Target, a PII-like signaling protein from an unclassified Parabacteroides: MRTIRIYFEYGTKAGGLTRWQRAWNNRLANRLMKRCKEAGLQQVIFFNVEAGYLNGQAIQWGISEIPSPRKPQCLEITDTADNISTFLKTAKQLLENTRIIAVEKQEIIELSNL

Starting nanobody: QVQLQESGGGLVQAGGSLRLSCAVSGSISSIYRMDWYRQAPGKQRELVASLSSIGRTNYADSVKGRFTITRDNAKNTVYLQMNSLKPEDTAVYYCHAIYFDDDDDDDEYHYWGQGTQVTVSS

The two are predicted to dock like this:
């Protein structure tokens, strides 16, 4: 089993929309979540970020009802390495402006084996 | 942007086998799920088998153990191997794909083939 974390900014745009539709349409997180679900990935969790920053940018605080375009977002995927690799290849174009970090040294603890 | 063409239907005796094919044209790398549905006269279309982009399969209870969905990426083709056919399997079988367009807004598209008739005689 492998876990990856996909980091991106809240304001990462969906392509092909007018300016108004982009403001209304959902963010990269929603687009990735839909693709993960239809690809059949075993576990996908979106983390709601209270505060943080990416790429050494200024701190983004979560005190506003309207998130900053630079507010960090994180989507975590857990599946086999092969399944994750296949998904990343399929979704490669959508992931171009993201940072993907593999989480190392993990194991699943099966209560039935204890 | 994606077109689906079924083939392989026909008339078969109960207990026989058929293999349906669904040829895919266009960008198959952006297809996240391929399905087979069927529709008997006077009935609603029902899901028969699914194959996700990572290789996960799901089957309707009525066909488990008899039908197998597979994909040949080199030929851009999805298959439904149907064994131990029964008269109640008689239907038009449809290929279906879920495609996501990374360059468009949102982005989830459903494509359907024209269907292929399967008739199982007793």
């Amino acid at each position: 089993m492998r876990t990856i974390r996909i980091y991106f900014e809240y304001g990462t745009k969906a392509g092909g929309l007018t300016r108004w539709q982009r403001a209304w349409n959902n963010r990269l997180a929603n687009r990735l979540m839909k693709r993960c679900k239809e690809a059949g990935l075993q576990q996908v969790i979106f983390f709601n970020v209270e505060a943080g920053y990416l790429n050494g940018q200024a701190i983004q605080w979560g005190i506003s009802e309207i998130p900053s375009p630079r507010k960090p977002q994180c989507l975590e995927i857990t599946d086999t390495a092969d399944n994750i690799s296949t998904f990343l290849k399929t979704a490669k174009q959508l992931l171009e402006n993201t940072r993907i970090i593999a989480v190392e040294k993990q194991e699943i603890i099966e209560l039935s084996n204890l | 942007q994606v077109q689906l063409q079924e083939s392989g239907g026909g008339l078969v005796q109960a207990g026989g086998s058929l293999r349906l094919s669904c040829a895919v044209s266009g960008s198959i790398s952006s297809i996240y799920r391929m399905d087979w549905y069927r529709q008997a006269p006077g009935k609603q279309r029902e899901l028969v088998a699914s194959l996700s982009s990572i290789g996960r399969t799901n089957y309707a209870d009525s066909v488990k153990g008899r039908f197998t969905i597979t994909r040949d990426n080199a030929k851009n083709t999805v298959y439904l191997q149907m064994n131990s056919l029964k008269p109640e399997d008689t239907a038009v079988y449809y290929c279906h794909a879920i495609y996501f367009d990374d360059d468009d807004d949102d982005d989830e598209y459903h494509y359907w083939g024209q269907g292929t008739q399967v008739t199982v005689s007793s």

The site centers on a helical face of the target, where R31, K34 and R35 form a basic patch beside the acidic E38. A loop from A39 to Q42 lies to one side, near D79, and helical residues from N83 to L94 border the face. The nanobody brings all three CDRs to it, including an aspartate-rich CDR3.

All structures and outcomes here are in silico predictions from a model, not measurements. Numbering runs sequentially along each chain rather than by an antibody scheme. Mutations are always in the nanobody, and each candidate is compared with the baseline, the best design so far.

## Candidate 1: R56F and F100E

In CDR2, R56 hydrogen-bonds to the backbone of target G40, rests against Q42 and forms a salt bridge with D79. In CDR3, F100 lies against target K34, R35 and E38.

The predicted effect is strongly negative, and the model cannot place the nanobody with confidence. Phenylalanine cannot make arginine's polar bonds, while glutamate puts a negative charge near target E38. Either could be responsible.

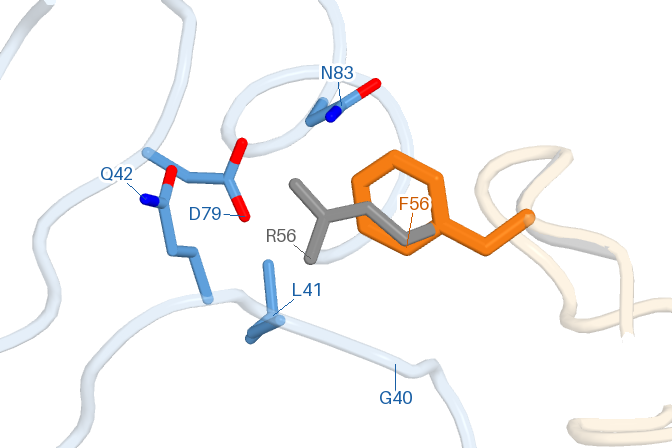
R56F overlaid on the baseline pose near target G40, Q42 and D79, with the old side chain gray, the new one orange and target residues blue. The close-ups each come from a single predicted structure, whose polar contacts are dashed; the text follows the consensus of the predictions, so the two can differ.

## Candidate 2: I28F and I31A

Neither of these CDR1 isoleucines has a steady contact with the target.

Changing them has a large negative predicted effect, leaving no reliable pose. The contacts do not explain this, though the residues may help shape the loop.

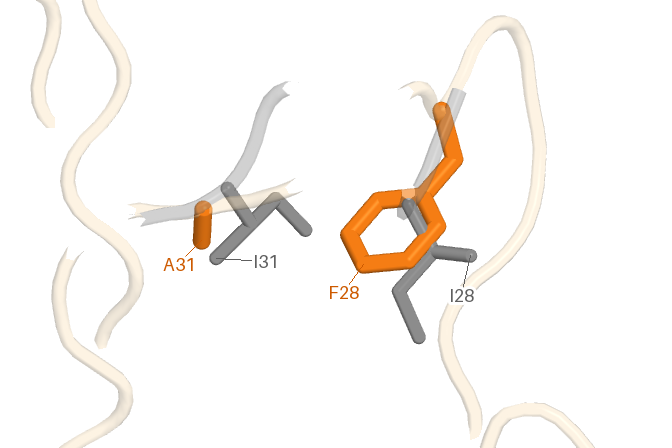
I28F and I31A overlaid on the baseline pose, with no target residue close enough to draw.

## Candidate 3: R33N and D104Y

CDR1's R33 forms a salt bridge with target E38, while CDR3's D104 only grazes target R31.

The predicted effect is sharply negative, and the binding mode becomes uncertain. Short, neutral asparagine cannot keep the salt bridge, a plausible cause, although the bulky tyrosine may also contribute.

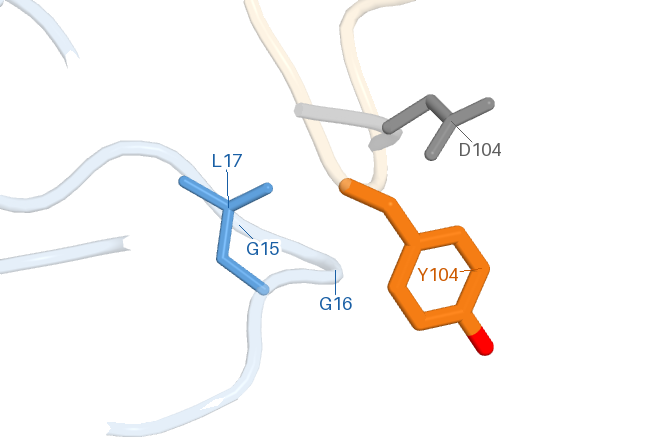
D104Y overlaid on the baseline pose beside target G15, G16 and L17.

## Candidate 4: S30G and D105W

S30 in CDR1 makes no lasting contact, and D105 in CDR3 brushes target A14, G15 and R31.

Together the mutations have a strongly negative predicted effect, with no dependable placement. Lost contacts offer little explanation. Tryptophan may be too large here, or glycine may loosen CDR1.

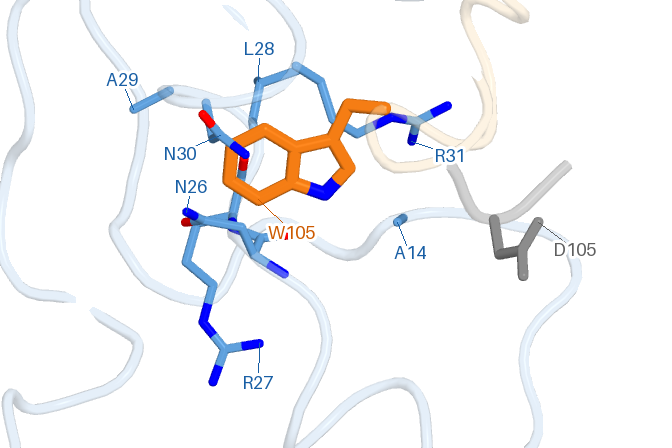
D105W overlaid on the baseline pose near target A14, N26 and R31.

## Candidate 5: S52W and D101F

S52 in CDR2 sits against target A39 and hydrogen-bonds to its backbone. D101 in CDR3 has a backbone hydrogen bond with target R31.

The predicted effect is again heavily negative, with no convincing complex. A serine this close to the target backbone probably leaves little room for tryptophan, and D101F also removes an acid near the basic patch.

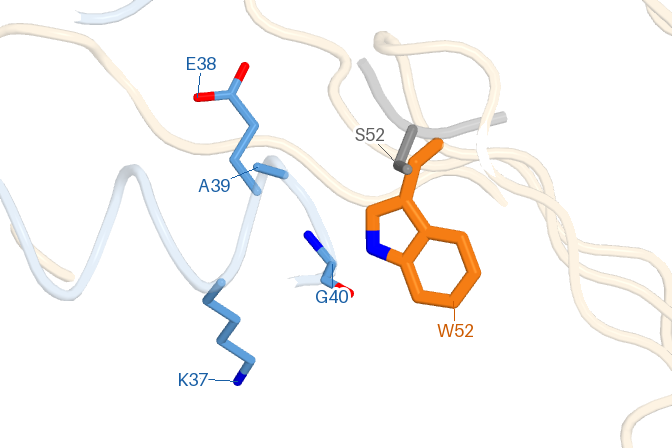
S52W beside target E38, A39 and G40.

## Candidate 6: Y32W and F100L

Y32 in CDR1 nestles among target R35, E38, A39, F87 and T90. F100 covers the neighboring stretch of target K34, R35 and E38.

Although both swaps are fairly conservative, the predicted effect is very negative and the pose is no longer trustworthy. Shape may matter here: tryptophan needs more room than tyrosine, and leucine lacks phenylalanine's flat face.

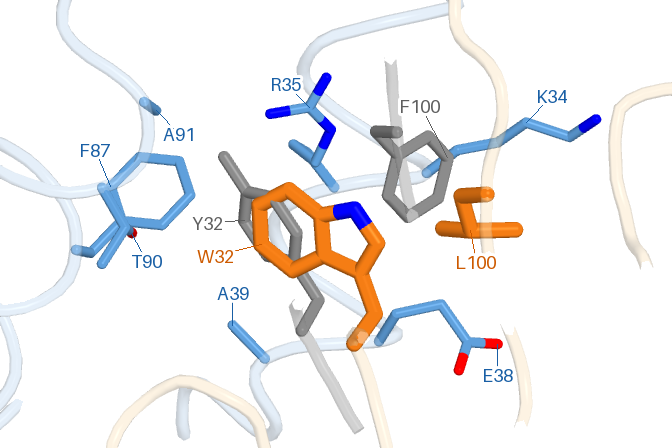
Y32W and F100L among target K34, R35, E38, F87 and T90.

## Candidate 7: S52E and D102M

S52 holds the backbone of target A39. In CDR3, D102 has a salt bridge with target R35, a backbone hydrogen bond with R31 and contact with Q93.

A large negative effect is predicted, and the model settles on no clear pose. Methionine gives up the salt bridge, and glutamate may be too long for serine's niche.

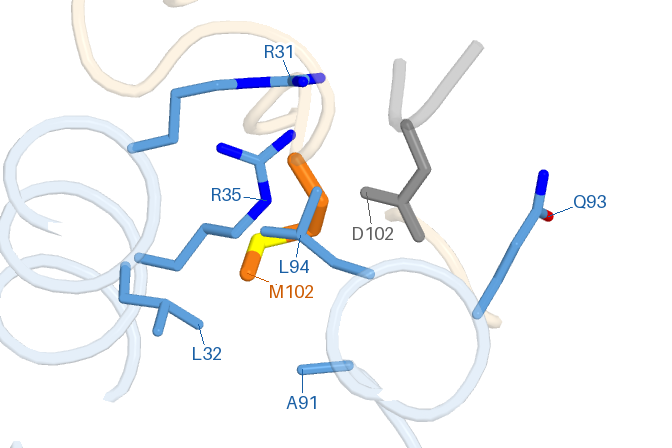
D102M overlaid on the baseline pose near target R31, R35 and Q93.

## Candidate 8: I98V and D104V

Both positions are in CDR3. I98 leans on target E38, and D104 has only a glancing contact with target R31.

The predicted effect is positive, so this candidate becomes the baseline. V98 still meets E38, and V104 lightly touches target A14 and R31. Elsewhere, nanobody D107 gains a salt bridge with target K34, while R56 loses contact with target Q42. Trimming a side chain and thinning the run of acids may let CDR3 settle better, but the two contributions cannot be separated.

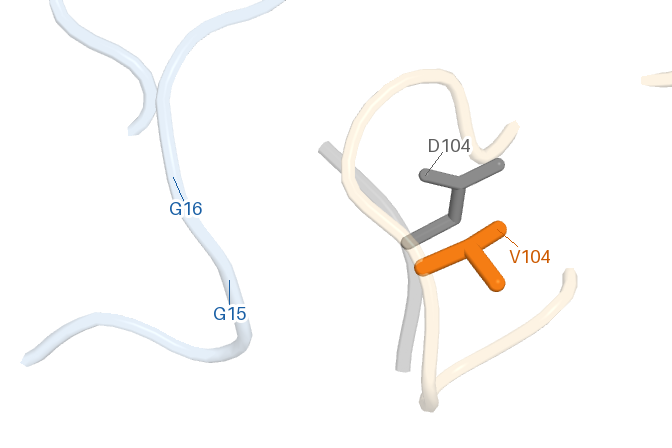
D104V beside target G15 and G16.

## Candidate 9: D103N and D105P

In the new baseline's CDR3, D103 hydrogen-bonds to target Q93, and D105 rests on target T18.

This pair has a positive predicted effect and is carried forward. N103 keeps the bond to Q93, which evidently needs no charge. P105 lies against target W20 and has a backbone hydrogen bond with R31. Proline may stiffen the loop, and shedding acids that formed no salt bridges may reduce repulsion within it.

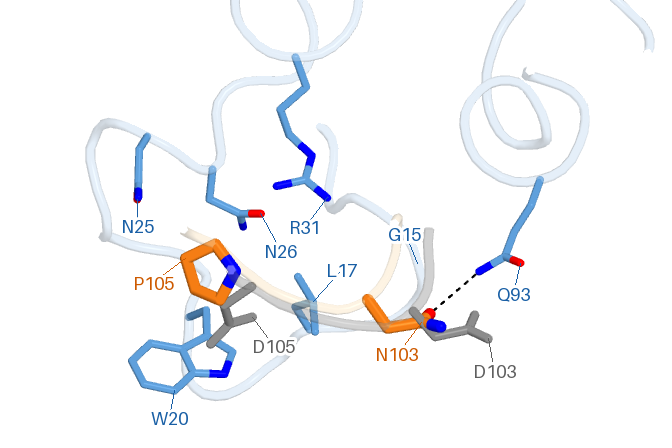
D103N and D105P near target W20, R31 and Q93.

## Candidate 10: N103S and D107K

N103 bonds to target Q93. Further along CDR3, D107 lies against target R31 and forms salt bridges with R31, K34 and R35.

The predicted effect is steeply negative, with no credible pose. Placing lysine against the basic patch is the likeliest cause, though serine may also fall short of Q93.

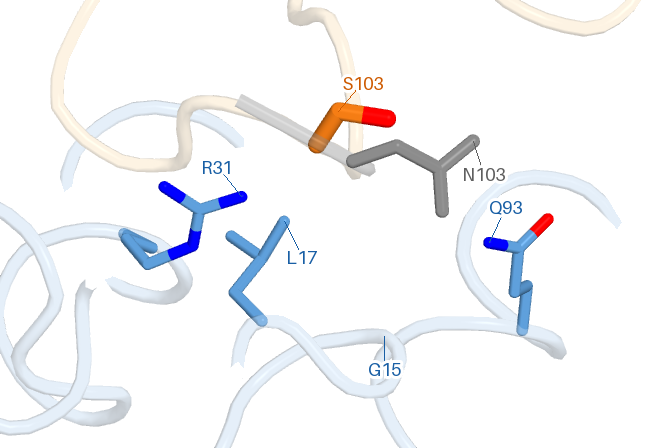
N103S overlaid on the baseline pose near target R31 and Q93.

## Candidate 11: R56H and D107Y

R56 links to target G40 and D79, and D107 pairs with the basic patch.

Replacing both has a strongly negative predicted effect, and the nanobody's position is left unresolved. Histidine is short and mostly neutral, and tyrosine is uncharged, so salt bridges are probably lost on both sides of the site.

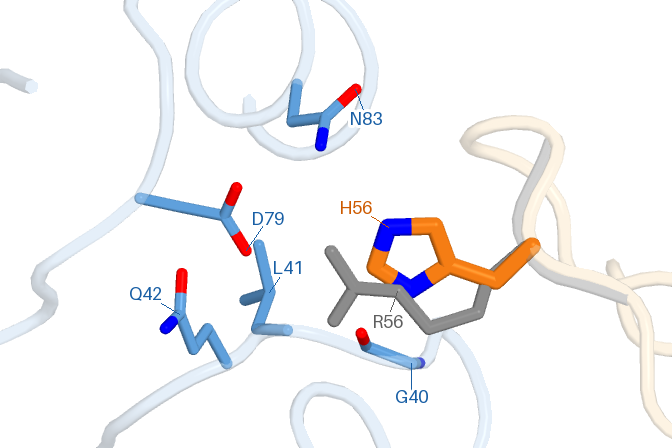
R56H overlaid on the baseline pose near target G40, Q42 and D79.

## Candidate 12: F100L and D101Y

F100 lies across target K34, R35 and E38, whereas D101 now only skims target R31 and R35.

The predicted effect is very negative, without a well-defined complex. This second setback with F100L suggests that the ring matters, but an aromatic at 101 has also appeared in an earlier setback, so the cause stays open.

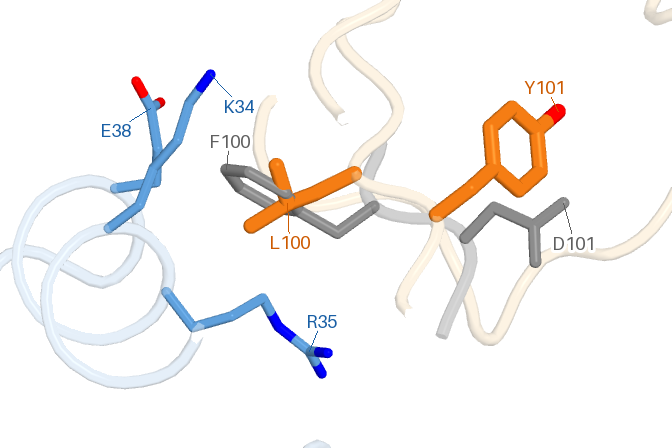
F100L and D101Y beside target K34, R35 and E38.

## Candidate 13: S30N, I54V and E108R

S30 has no steady partner. I54 in CDR2 contacts target A39, G40, L41, N83, T86 and F87. E108 in CDR3 sits close to the like-charged target E38.

Here the predicted effect is positive, and all three mutations enter the baseline. R108 lies against E38 and forms a salt bridge with it. V54 gives up L41 and F87 but gains a backbone-to-backbone hydrogen bond with A39, and N30 grazes target T90. Nanobody R56 also regains target Q42, and N103 meets target G16. Turning repulsion into attraction at 108 is an appealing explanation, though that mutation is not tested alone.

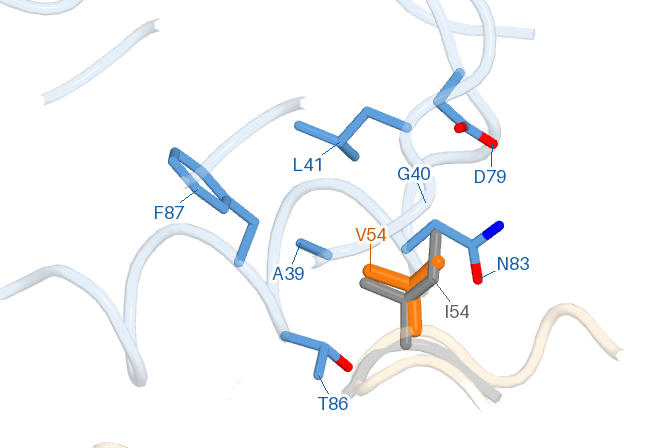
I54V among target A39, G40, N83 and T86.

## Candidate 14: Y32K and D101E

Y32 is surrounded by target R35, E38, A39, F87 and T90, while D101 stays at the fringe of target R31 and R35.

The predicted effect is severely negative, and no pose stands out. D101E keeps its charge, so suspicion falls mainly on lysine, which removes a well-fitted ring and brings positive charge near R35.

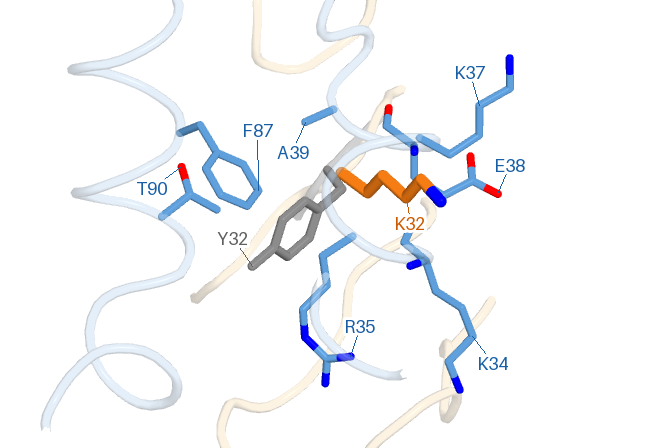
Y32K overlaid on the baseline pose near target R35, E38, F87 and T90.

## Candidate 15: R56V and D102P

R56 engages target G40, Q42 and D79. D102 now has backbone hydrogen bonds with target G16 and R31, a salt bridge with R35, and contact with Q93 and L94.

These changes bring a large negative predicted effect and an unreliable pose. Neither new residue can form a salt bridge, and proline also constrains a backbone that was bonding to the target.

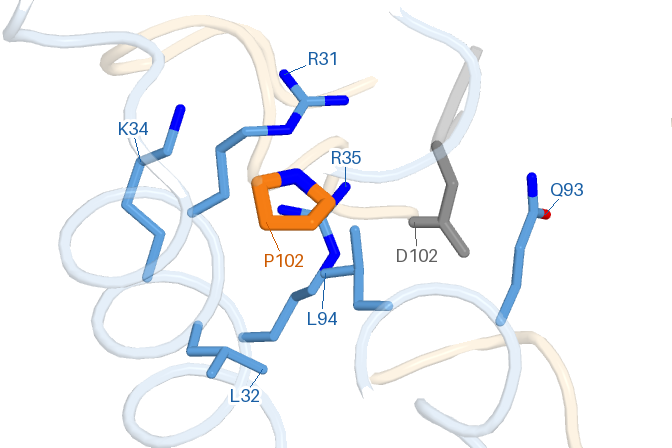
D102P overlaid on the baseline pose near target R31, R35, Q93 and L94.

## Candidate 16: R56K and D102A

The same positions change: R56, paired with target D79, and D102, paired with target R35.

Even with the charge at 56 preserved, the predicted effect is strongly negative and the placement doubtful. Losing D102's carboxylate may be enough, or lysine may fail to bridge target G40 and D79 as arginine does.

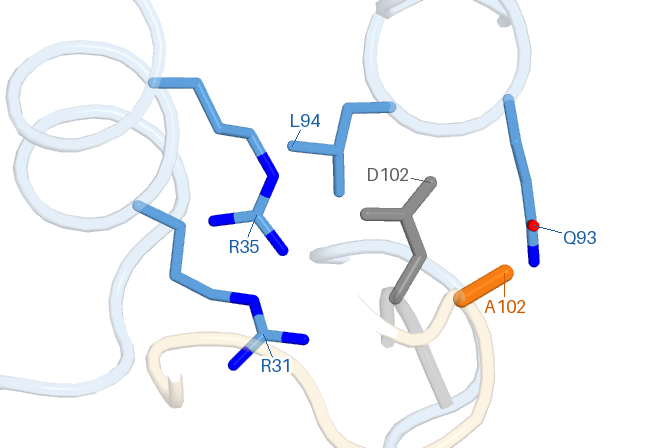
D102A overlaid on the baseline pose near target R31, R35 and Q93.

## Candidate 17: I31A, S52A and R56L

I31 now brushes target T90. S52 and R56 hydrogen-bond to the backbone of target A39 and G40, respectively, and R56 also reaches Q42 and D79.

The predicted effect is deeply negative, with no secure pose. Alanine and leucine cannot make these side-chain bonds, which probably weakens CDR2's hold. I31A may add to the cost.

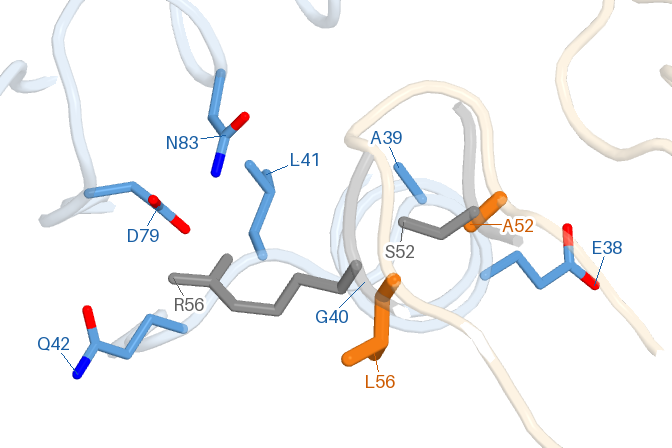
R56L and S52A beside target A39, G40, Q42 and D79.

## Candidate 18: R56L, D102W and R108S

R56, D102 and R108 form salt bridges with target D79, R35 and E38, respectively.

The model predicts a large negative effect and cannot dock the nanobody convincingly. Every replacement removes a matched charge, and tryptophan may also crowd its surroundings.

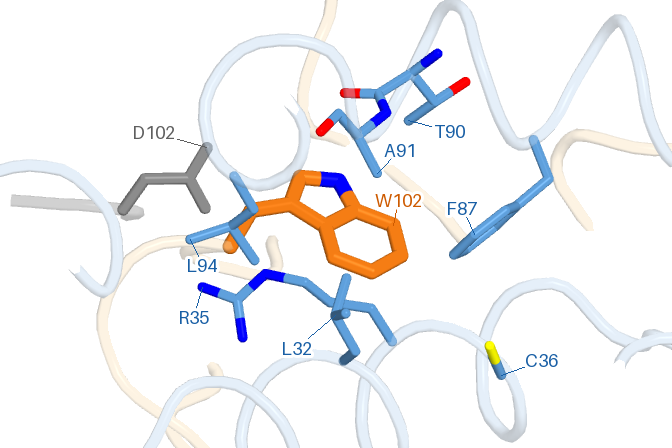
D102W overlaid on the baseline pose near target R35, F87 and L94.

## Candidate 19: N103D and R108E

Both mutations restore starting residues. N103 touches target G16 and hydrogen-bonds to its backbone and to Q93, while R108 pairs with target E38.

The predicted effect is strongly negative, though a pose remains. D103 keeps Q93 but loses G16, and E108 lies on target K34, again close to the like charge of E38. Nanobody D102 also loses target G16 and L94, and P105 loses target L17. The added negative charge seems to unsettle CDR3, consistent with the gains in candidates 9 and 13.

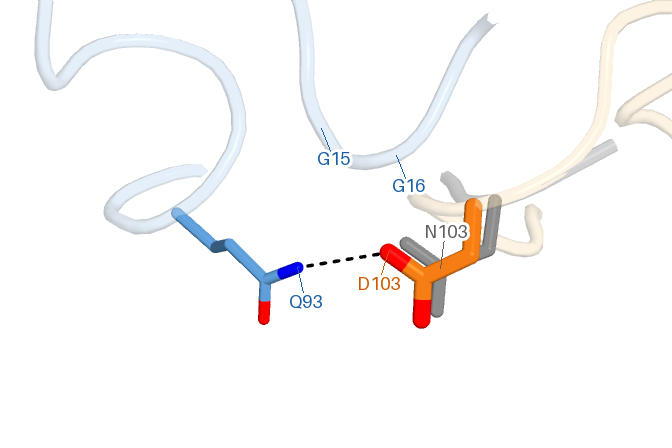
N103D beside target G15, G16 and Q93.

## What the target wants

The best design overall is candidate 13: QVQLQESGGGLVQAGGSLRLSCAVSGSISNIYRMDWYRQAPGKQRELVASLSSVGRTNYADSVKGRFTITRDNAKNTVYLQMNSLKPEDTAVYYCHAVYFDDNVPDDRYHYWGQGTQVTVSS

It carries S30N, I54V, I98V, D103N, D104V, D105P and E108R. Its modelled interface is confident, and its predicted binding is far better than that of the starting nanobody.

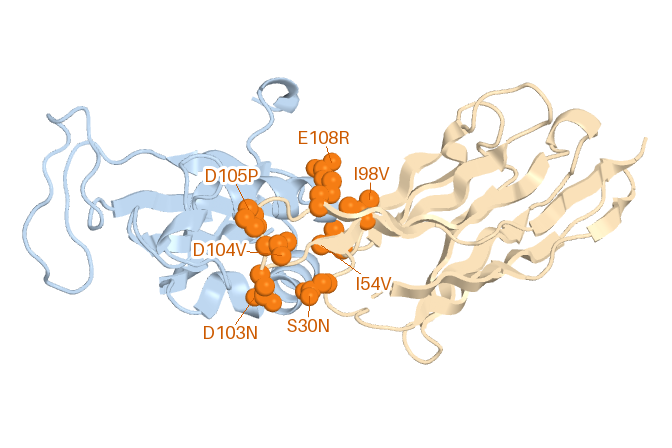
The final complex, with the target pale blue, the nanobody pale orange and side chains that differ from the start as orange spheres.

The predictions favor charges matched to their local partners: aspartates at nanobody positions 102 and 107 for the target's basic patch, arginines at 33 and 108 for target E38, and arginine at 56 for target D79 and the G40 backbone. They also favor keeping Y32 and F100 against the helix, a small hydrogen-bonding serine at 52, and compact valines at 54 and 98. In the middle of CDR3, they prefer neutral N103, V104 and P105 to an unbroken run of acids.

The changes to avoid, by the same predictions, are removing those salt bridges, placing an acid beside target E38 or a base against the basic patch, reshaping the aromatic pair, and adding bulky rings at 52, 101, 104 or 105. Because every candidate combines mutations, these preferences are inferences from the overall pattern rather than separate tests of each position.